The target is PurS, a subunit of bacterial phosphoribosylformylglycinamidine synthase.

Target sequence: MVQKYQAKIYVTLRPSVLDPAGTAVLSGIQHLGYDNVGQVRIGKYIELTLDAADEAKAREQLDRLCDQLLSNPVIENYHFDLRPQ

Starting nanobody, numbered sequentially: QVQLVESGGGLVQPGGSLRLSCAASGFTLSTYAMGWFRQDPGKEREFVAALKSFSDRSAYADSVKGRFTISRDNAKNTLYLQMNNPKPEDTAVYYCARMDGGSSSEEVNWYTYWGQGTQVTVSS

Backbone model:
Amino acid sequence: MVQKYQAKIYVTLRPSVLDPAGTAVLSGIQHLGYDNVGQVRIGKYIELTLDAADEAKAREQLDRLCDQLLSNPVIENYHFDLRPQ
Amino acid sequence: QVQLVESGGGLVQPGGSLRLSCAASGFTLSTYAMGWFRQDPGKEREFVAALKSFSDRSAYADSVKGRFTISRDNAKNTLYLQMNNPKPEDTAVYYCARMDGGSSSEEVNWYTYWGQGTQVTVSS
């Protein structure tokens, strides 16, 4: 029996990795006149659906996709929420 | 219901060893990313070590690399932190934490379930 799952995936750079996009956004915020904003970090939010026999198998496949494609595990961290649709 | 219960804390001499345990109930520990964090009074929680979901891939804070080891025993549904050669600066309350699937991450705000903590004191 196959069930449908929805995944919400959050990918960010590891804290020690420089984030030029975040730095550029911070500069833009300061140009707009806001001087009370500190660090800005930019990441990815991904939604996908998948079919699997059960939640454990869905989790394992999703984790593999995150590790192989959806993130660069050398410089990024990820986490996901998985629920039945 | 998800529960995490830490144990094994106490007083340890510098250069000795101590193993912390985190008994998990309400979920299968190996299918989630898990972490150890620590906190001194008046300070923010500090990352110690993490395990990725579905893997033994781990990450460590630079301050504990080579001295501490994170591991799990799937049959006992228990997470461990082996603390070898502890130093006085390792004195803290140690917390076990879980996120819903993920990398071995140092991001404290990604962990949504926490234990009550266990005190480790390294004598000077």

All structures and binding effects described here are computed predictions, not measurements.

## Mutant 1

What do D100→L, G101→M and S105→G do to the starting nanobody, our first template?

Prediction: They impair binding. In the template, these CDR3 residues hold the target through a salt bridge from D100 to R59, a backbone hydrogen bond from G101 to F80, and a hydrogen bond from S105 to N77. The mutant cannot be placed reliably, so which bonds survive is unknown.

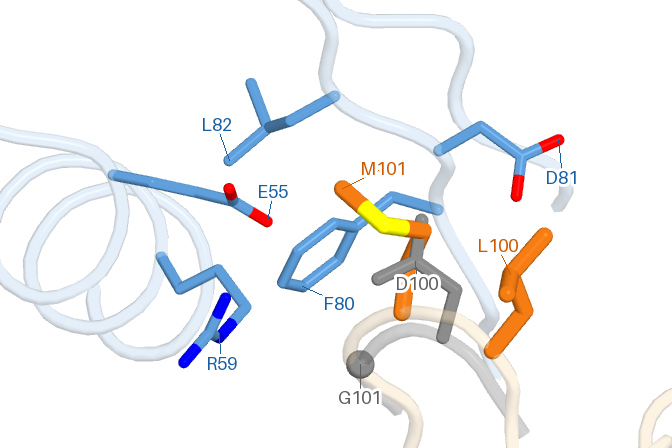
G101→M and D100→L near target R59, F80 and D81, with old side chains gray, new ones orange and target residues blue. Throughout, dashed lines are the polar contacts of just the one model drawn; some don't hold up in repeat predictions, and the text doesn't count them.

## Mutant 2

How does CDR3 respond to D100→Q, S104→E and E106→R?

Prediction: The set is neutral, and the template stays. Q100 trades the salt bridge with target R59 for a backbone hydrogen bond and rests against target D81. R106 loses the bonds to target R14 and N77, S105 loses its hydrogen bond, and position 104 remains peripheral. Removing the negative charge beside target D81 may offset these losses.

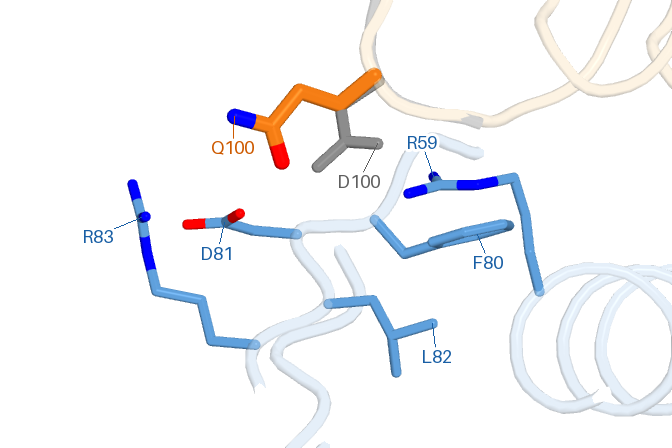
D100→Q beside target R59, F80 and D81.

## Mutant 3

What happens with T31→E, S53→R and S105→E?

Prediction: Affinity decreases sharply. Originally, T31 in CDR1 grazes target R59, while S53 in CDR2 and S105 hydrogen-bond to target D63 and N77. Longer, charged side chains may not fit, but the mutant's placement is too uncertain to tell.

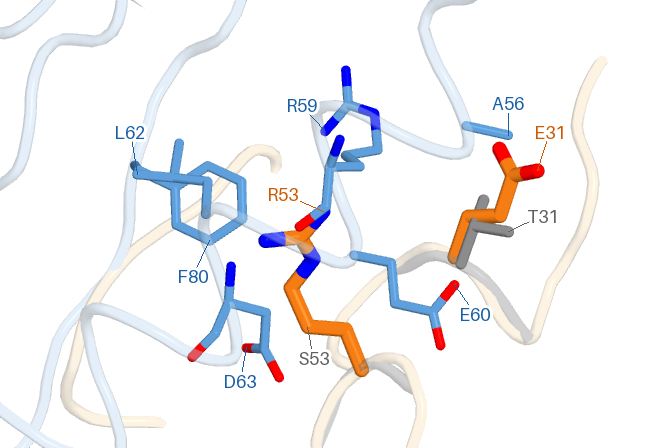
S53→R and T31→E, overlaid on the template's pose, near target R59, E60 and D63.

## Mutant 4

Do S53→A and S58→T in CDR2 change anything?

Prediction: They are neutral and are not kept. A53 cannot hydrogen-bond to target D63, and position 58 stays clear of the target. Elsewhere, D100 loses its salt bridge and T31 gains contact with target A56. The serine's bond appears dispensable here.

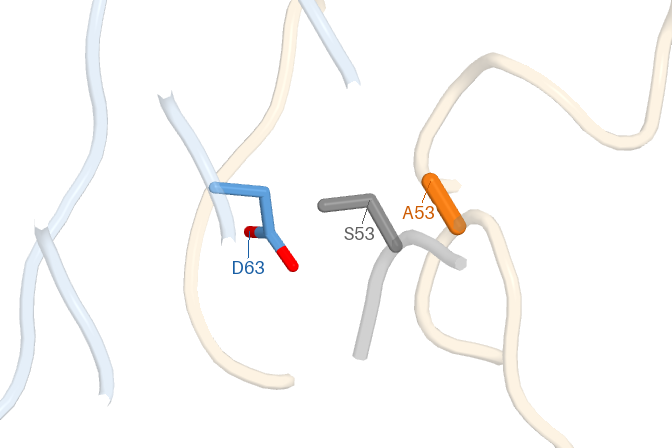
S53→A beside target D63.

## Mutant 5

How do K52→R, R57→L and W110→T fare?

Prediction: The mutant scores below the template, with no dependable pose. Template K52 and R57 in CDR2 pair with target D63 and D67, while W110 in CDR3 covers target T12, N77, Y78 and H79. Losing the charge at 57 or the broad ring at 110 could be responsible.

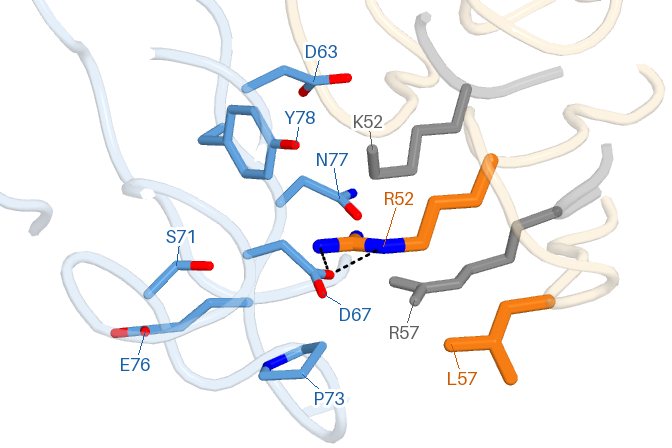
K52→R and R57→L near target D63, D67 and Y78.

## Mutant 6

What follows from G101→W and G102→R?

Prediction: The pair is strongly deleterious, and the binding pose is unresolved. Template G101 bonds backbone to backbone with target F80, and G102 skims target D63 and Y78 to F80. Glycine probably lets the loop lie close to this strand, where bulky side chains would intrude.

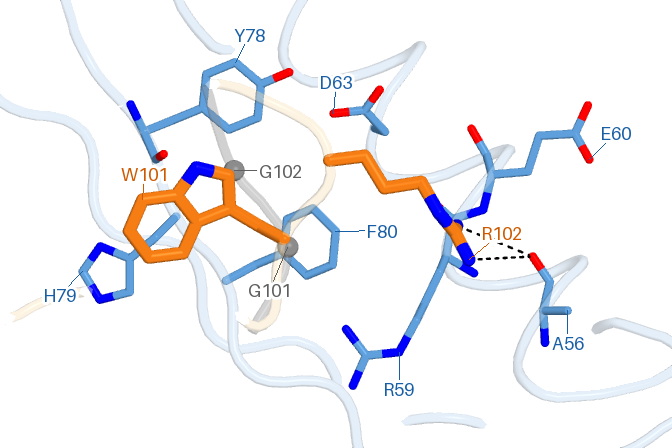
G101→W and G102→R near target D63, Y78, H79 and F80.

## Mutant 7

Where do S53→L, F54→Y and G102→L lead?

Prediction: Binding is greatly impaired. In the template, S53 bonds to target D63, F54 lies across helix residues R59, E60 and D63 of the target, and G102 borders its strand. Each replacement is larger, so crowding is plausible, though no trustworthy pose confirms it.

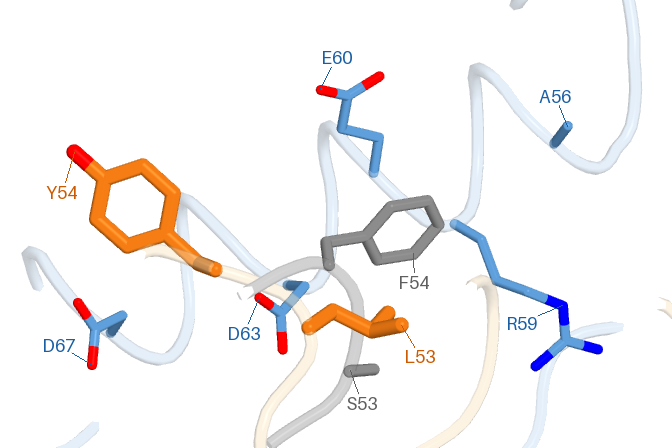
F54→Y and S53→L, overlaid on the template's pose, near target R59, E60 and D63.

## Mutant 8

What is the effect of S30→R, T31→L and V108→I?

Prediction: Affinity increases, and this mutant becomes the template. S30 had no lasting contact, whereas R30 forms a salt bridge with target E60. L31 settles against target A56 and R59, which threonine hardly reached, and D100 gains contact with target F80. Position 108 in CDR3 stays off the interface, so the CDR1 pair likely supplies the gain.

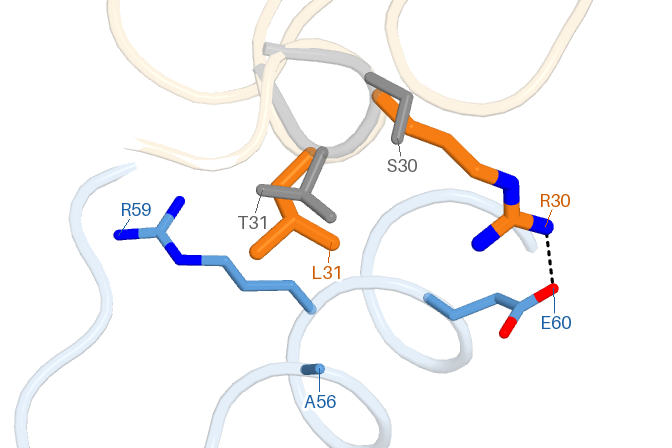
T31→L and S30→R beside target A56, R59 and E60.

## Mutant 9

How does the new template take R30→G and W110→Y?

Prediction: The modelled interface deteriorates badly. G30 gives up the salt bridge to target E60. Y110 hydrogen-bonds to target T12 and still meets H79, but its smaller ring leaves target N77 and Y78. L31 also slips off target R59. The new bond seems poor compensation.

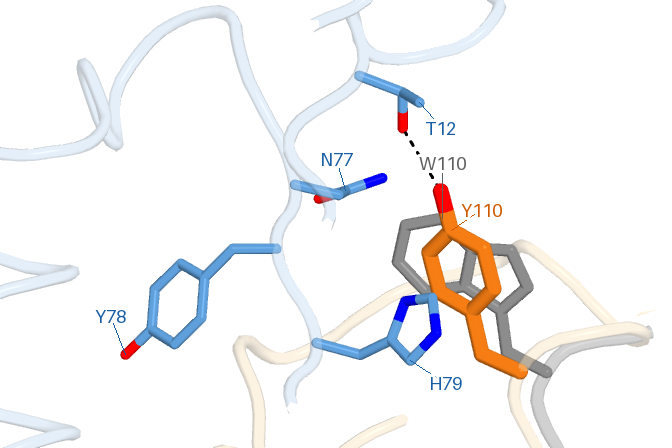
W110→Y against target T12, N77, Y78 and H79.

## Mutant 10

What about L31→Y and Y32→V in CDR1?

Prediction: The mutant scores far below the template. L31 and Y32 both lean on target R59. Y31 keeps only the contact with target A56, and the short V32 makes no lasting contact. Uncovering the target arginine's long side chain probably contributes.

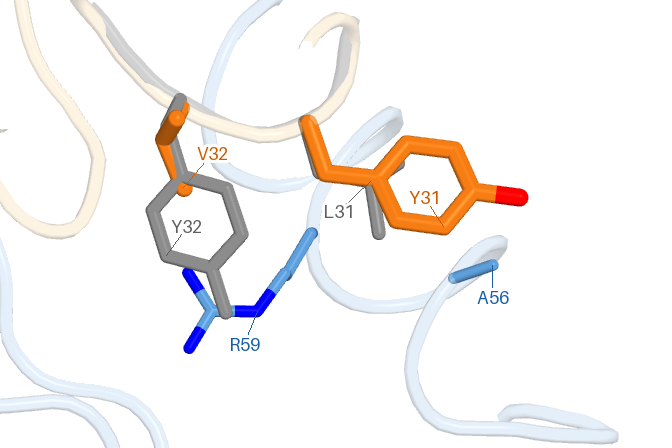
L31→Y and Y32→V near target A56 and R59.

## Mutant 11

What comes of F54→N and D100→K?

Prediction: Affinity decreases steeply. N54 hydrogen-bonds to target D63 but abandons the ring's broad contact with the helix. K100 forms a salt bridge with target D81 instead of R59 and leaves target F80. Since mutant 2 tolerates losing D100, the missing ring is a reasonable suspect, although lysine may also contribute.

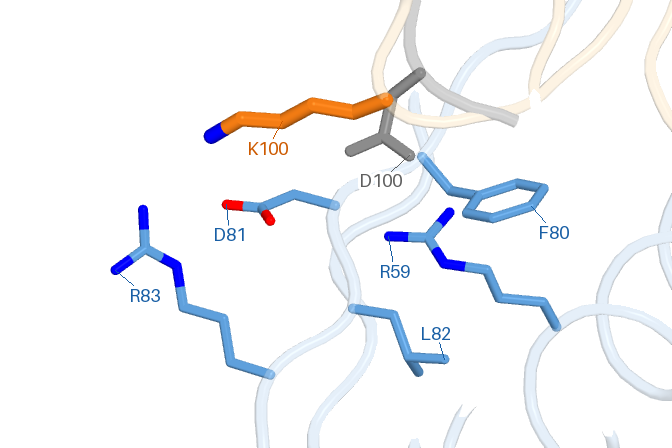
D100→K among target R59, F80 and D81.

## Mutant 12

How do R30→N and L31→D affect binding?

Prediction: They are deleterious. N30 loses the salt bridge with target E60, and D31 only brushes target A56 and R59. Even next to an arginine, position 31 seems better served by a hydrophobic side chain than by a short acid.

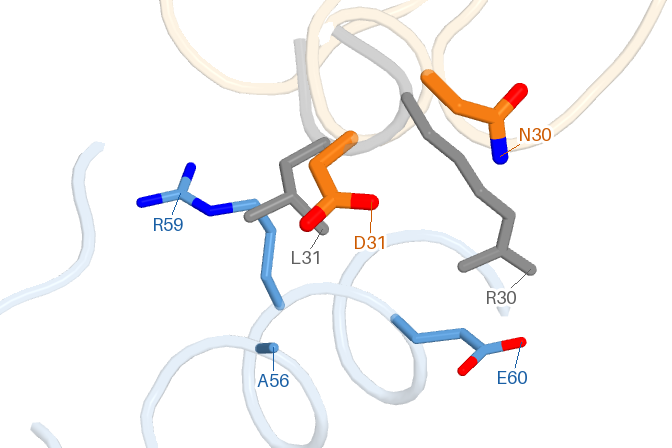
L31→D and R30→N near target A56, R59 and E60.

## Mutant 13

What do S103→T, S105→V and E107→D do in CDR3?

Prediction: They severely impair binding. T103 retains serine's hydrogen bonds to target N77 and Y78, but V105 leaves target N77 and the shorter D107 leaves target P15. Y32 gains hydrogen bonds while L31, K52 and S53 lose contacts, suggesting that branching or shortening these side chains shifts the whole fit.

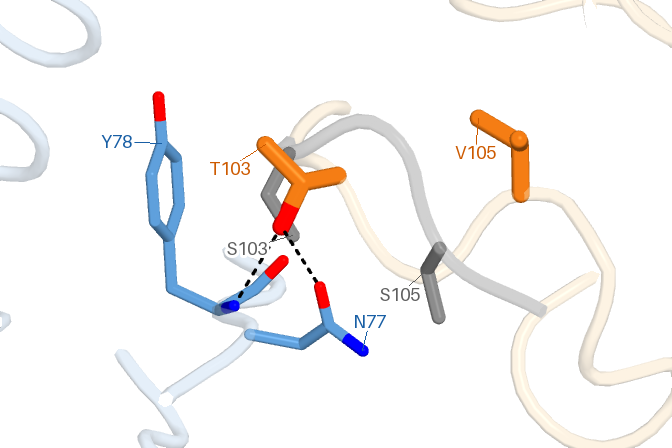
S103→T and S105→V beside target N77 and Y78.

## Mutant 14

What results from Y32→V and F54→L?

Prediction: The modelled interface deteriorates. Both rings sat firmly against the target helix around R59, which their replacements merely graze. K52 loses its salt bridge to target D63, and binder R98 ends up near the like-charged target R59 and R83. The rings may help set the binding orientation.

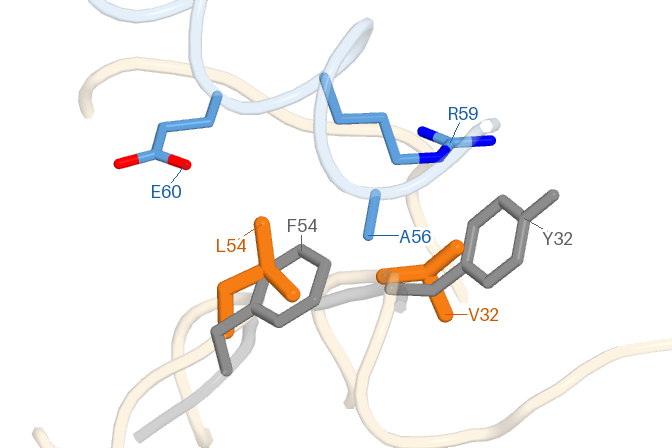
F54→L and Y32→V, with the template overlaid on the mutant's pose, near target A56, R59 and E60.

## Mutant 15

How do L31→G, G101→S and S103→I turn out?

Prediction: They are highly deleterious, leaving the pose uncertain. Glycine removes the side chain that met target A56 and R59. G101 and S103 bond to the target strand at F80, N77 and Y78, and extra bulk or the lost hydroxyl at 103 could disturb that pairing.

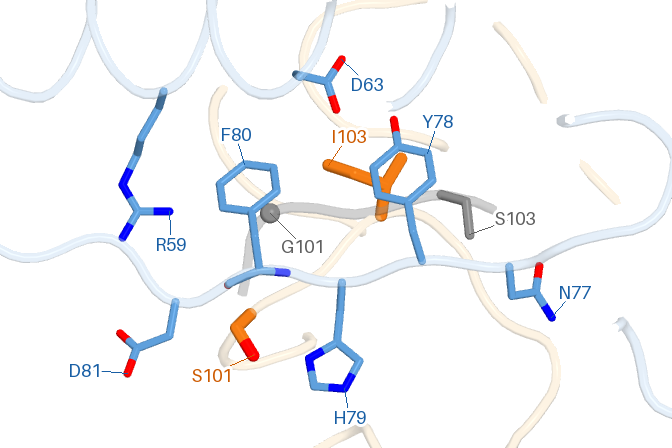
S103→I and G101→S, overlaid on the template's pose, near target N77, Y78 and F80.

## Mutant 16

What happens with K52→R and S105→A?

Prediction: The pair improves binding and is kept. Lysine formed a salt bridge with target D63; arginine's broader charged group bridges both D63 and D67 and retains the hydrogen bond to target Y78. A105 still touches target N77 without bonding to it, and E107 now supplies a hydrogen bond there. Neither mutation is isolated, but K52→R looks an unlikely culprit in mutant 5.

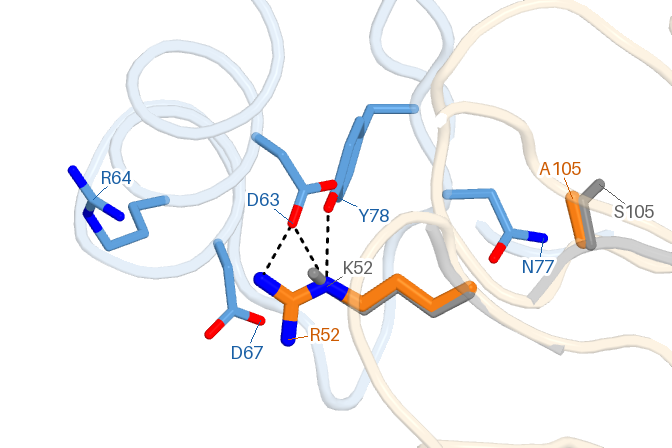
K52→R and S105→A near target D63, D67 and N77.

## What the target wants

Mutant 16 is the best design, carrying S30→R, T31→L, K52→R, S105→A and V108→I. It has a confidently modelled interface and is predicted to bind far better than the starting nanobody.

Final sequence: QVQLVESGGGLVQPGGSLRLSCAASGFTLRLYAMGWFRQDPGKEREFVAALRSFSDRSAYADSVKGRFTISRDNAKNTLYLQMNNPKPEDTAVYYCARMDGGSSAEEINWYTYWGQGTQVTVSS

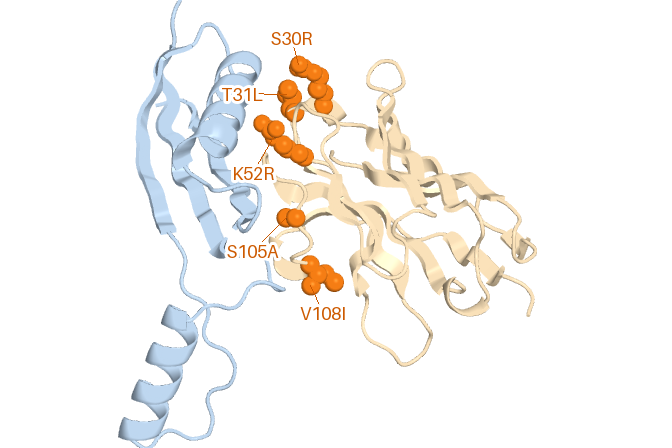
The final complex, with the target pale blue, the binder pale orange and the mutated side chains as orange spheres.

Along the target helix, the predictions favor arginines at binder positions 30, 52 and 57, facing the acidic E60, D63 and D67. They also favor leucine at 31 and aromatic rings at 32 and 54, covering the target around R59.

Along the target strand, they favor a slim CDR3: glycines at 101 and 102, serine at 103 and a small residue such as alanine at 105. Binder W110 and E107 cover the surface around target N77, with E107 also reaching P15. The salt bridges of D100 and E106 and the hydrogen bond of S53 appear more negotiable.

The predictions argue against bulk at binder positions 53 and 101 to 103, shrinking the rings at 32, 54 and 110, and removing the charge at 30 or 57. Because these mutations come in groups, each single-position preference remains an inference.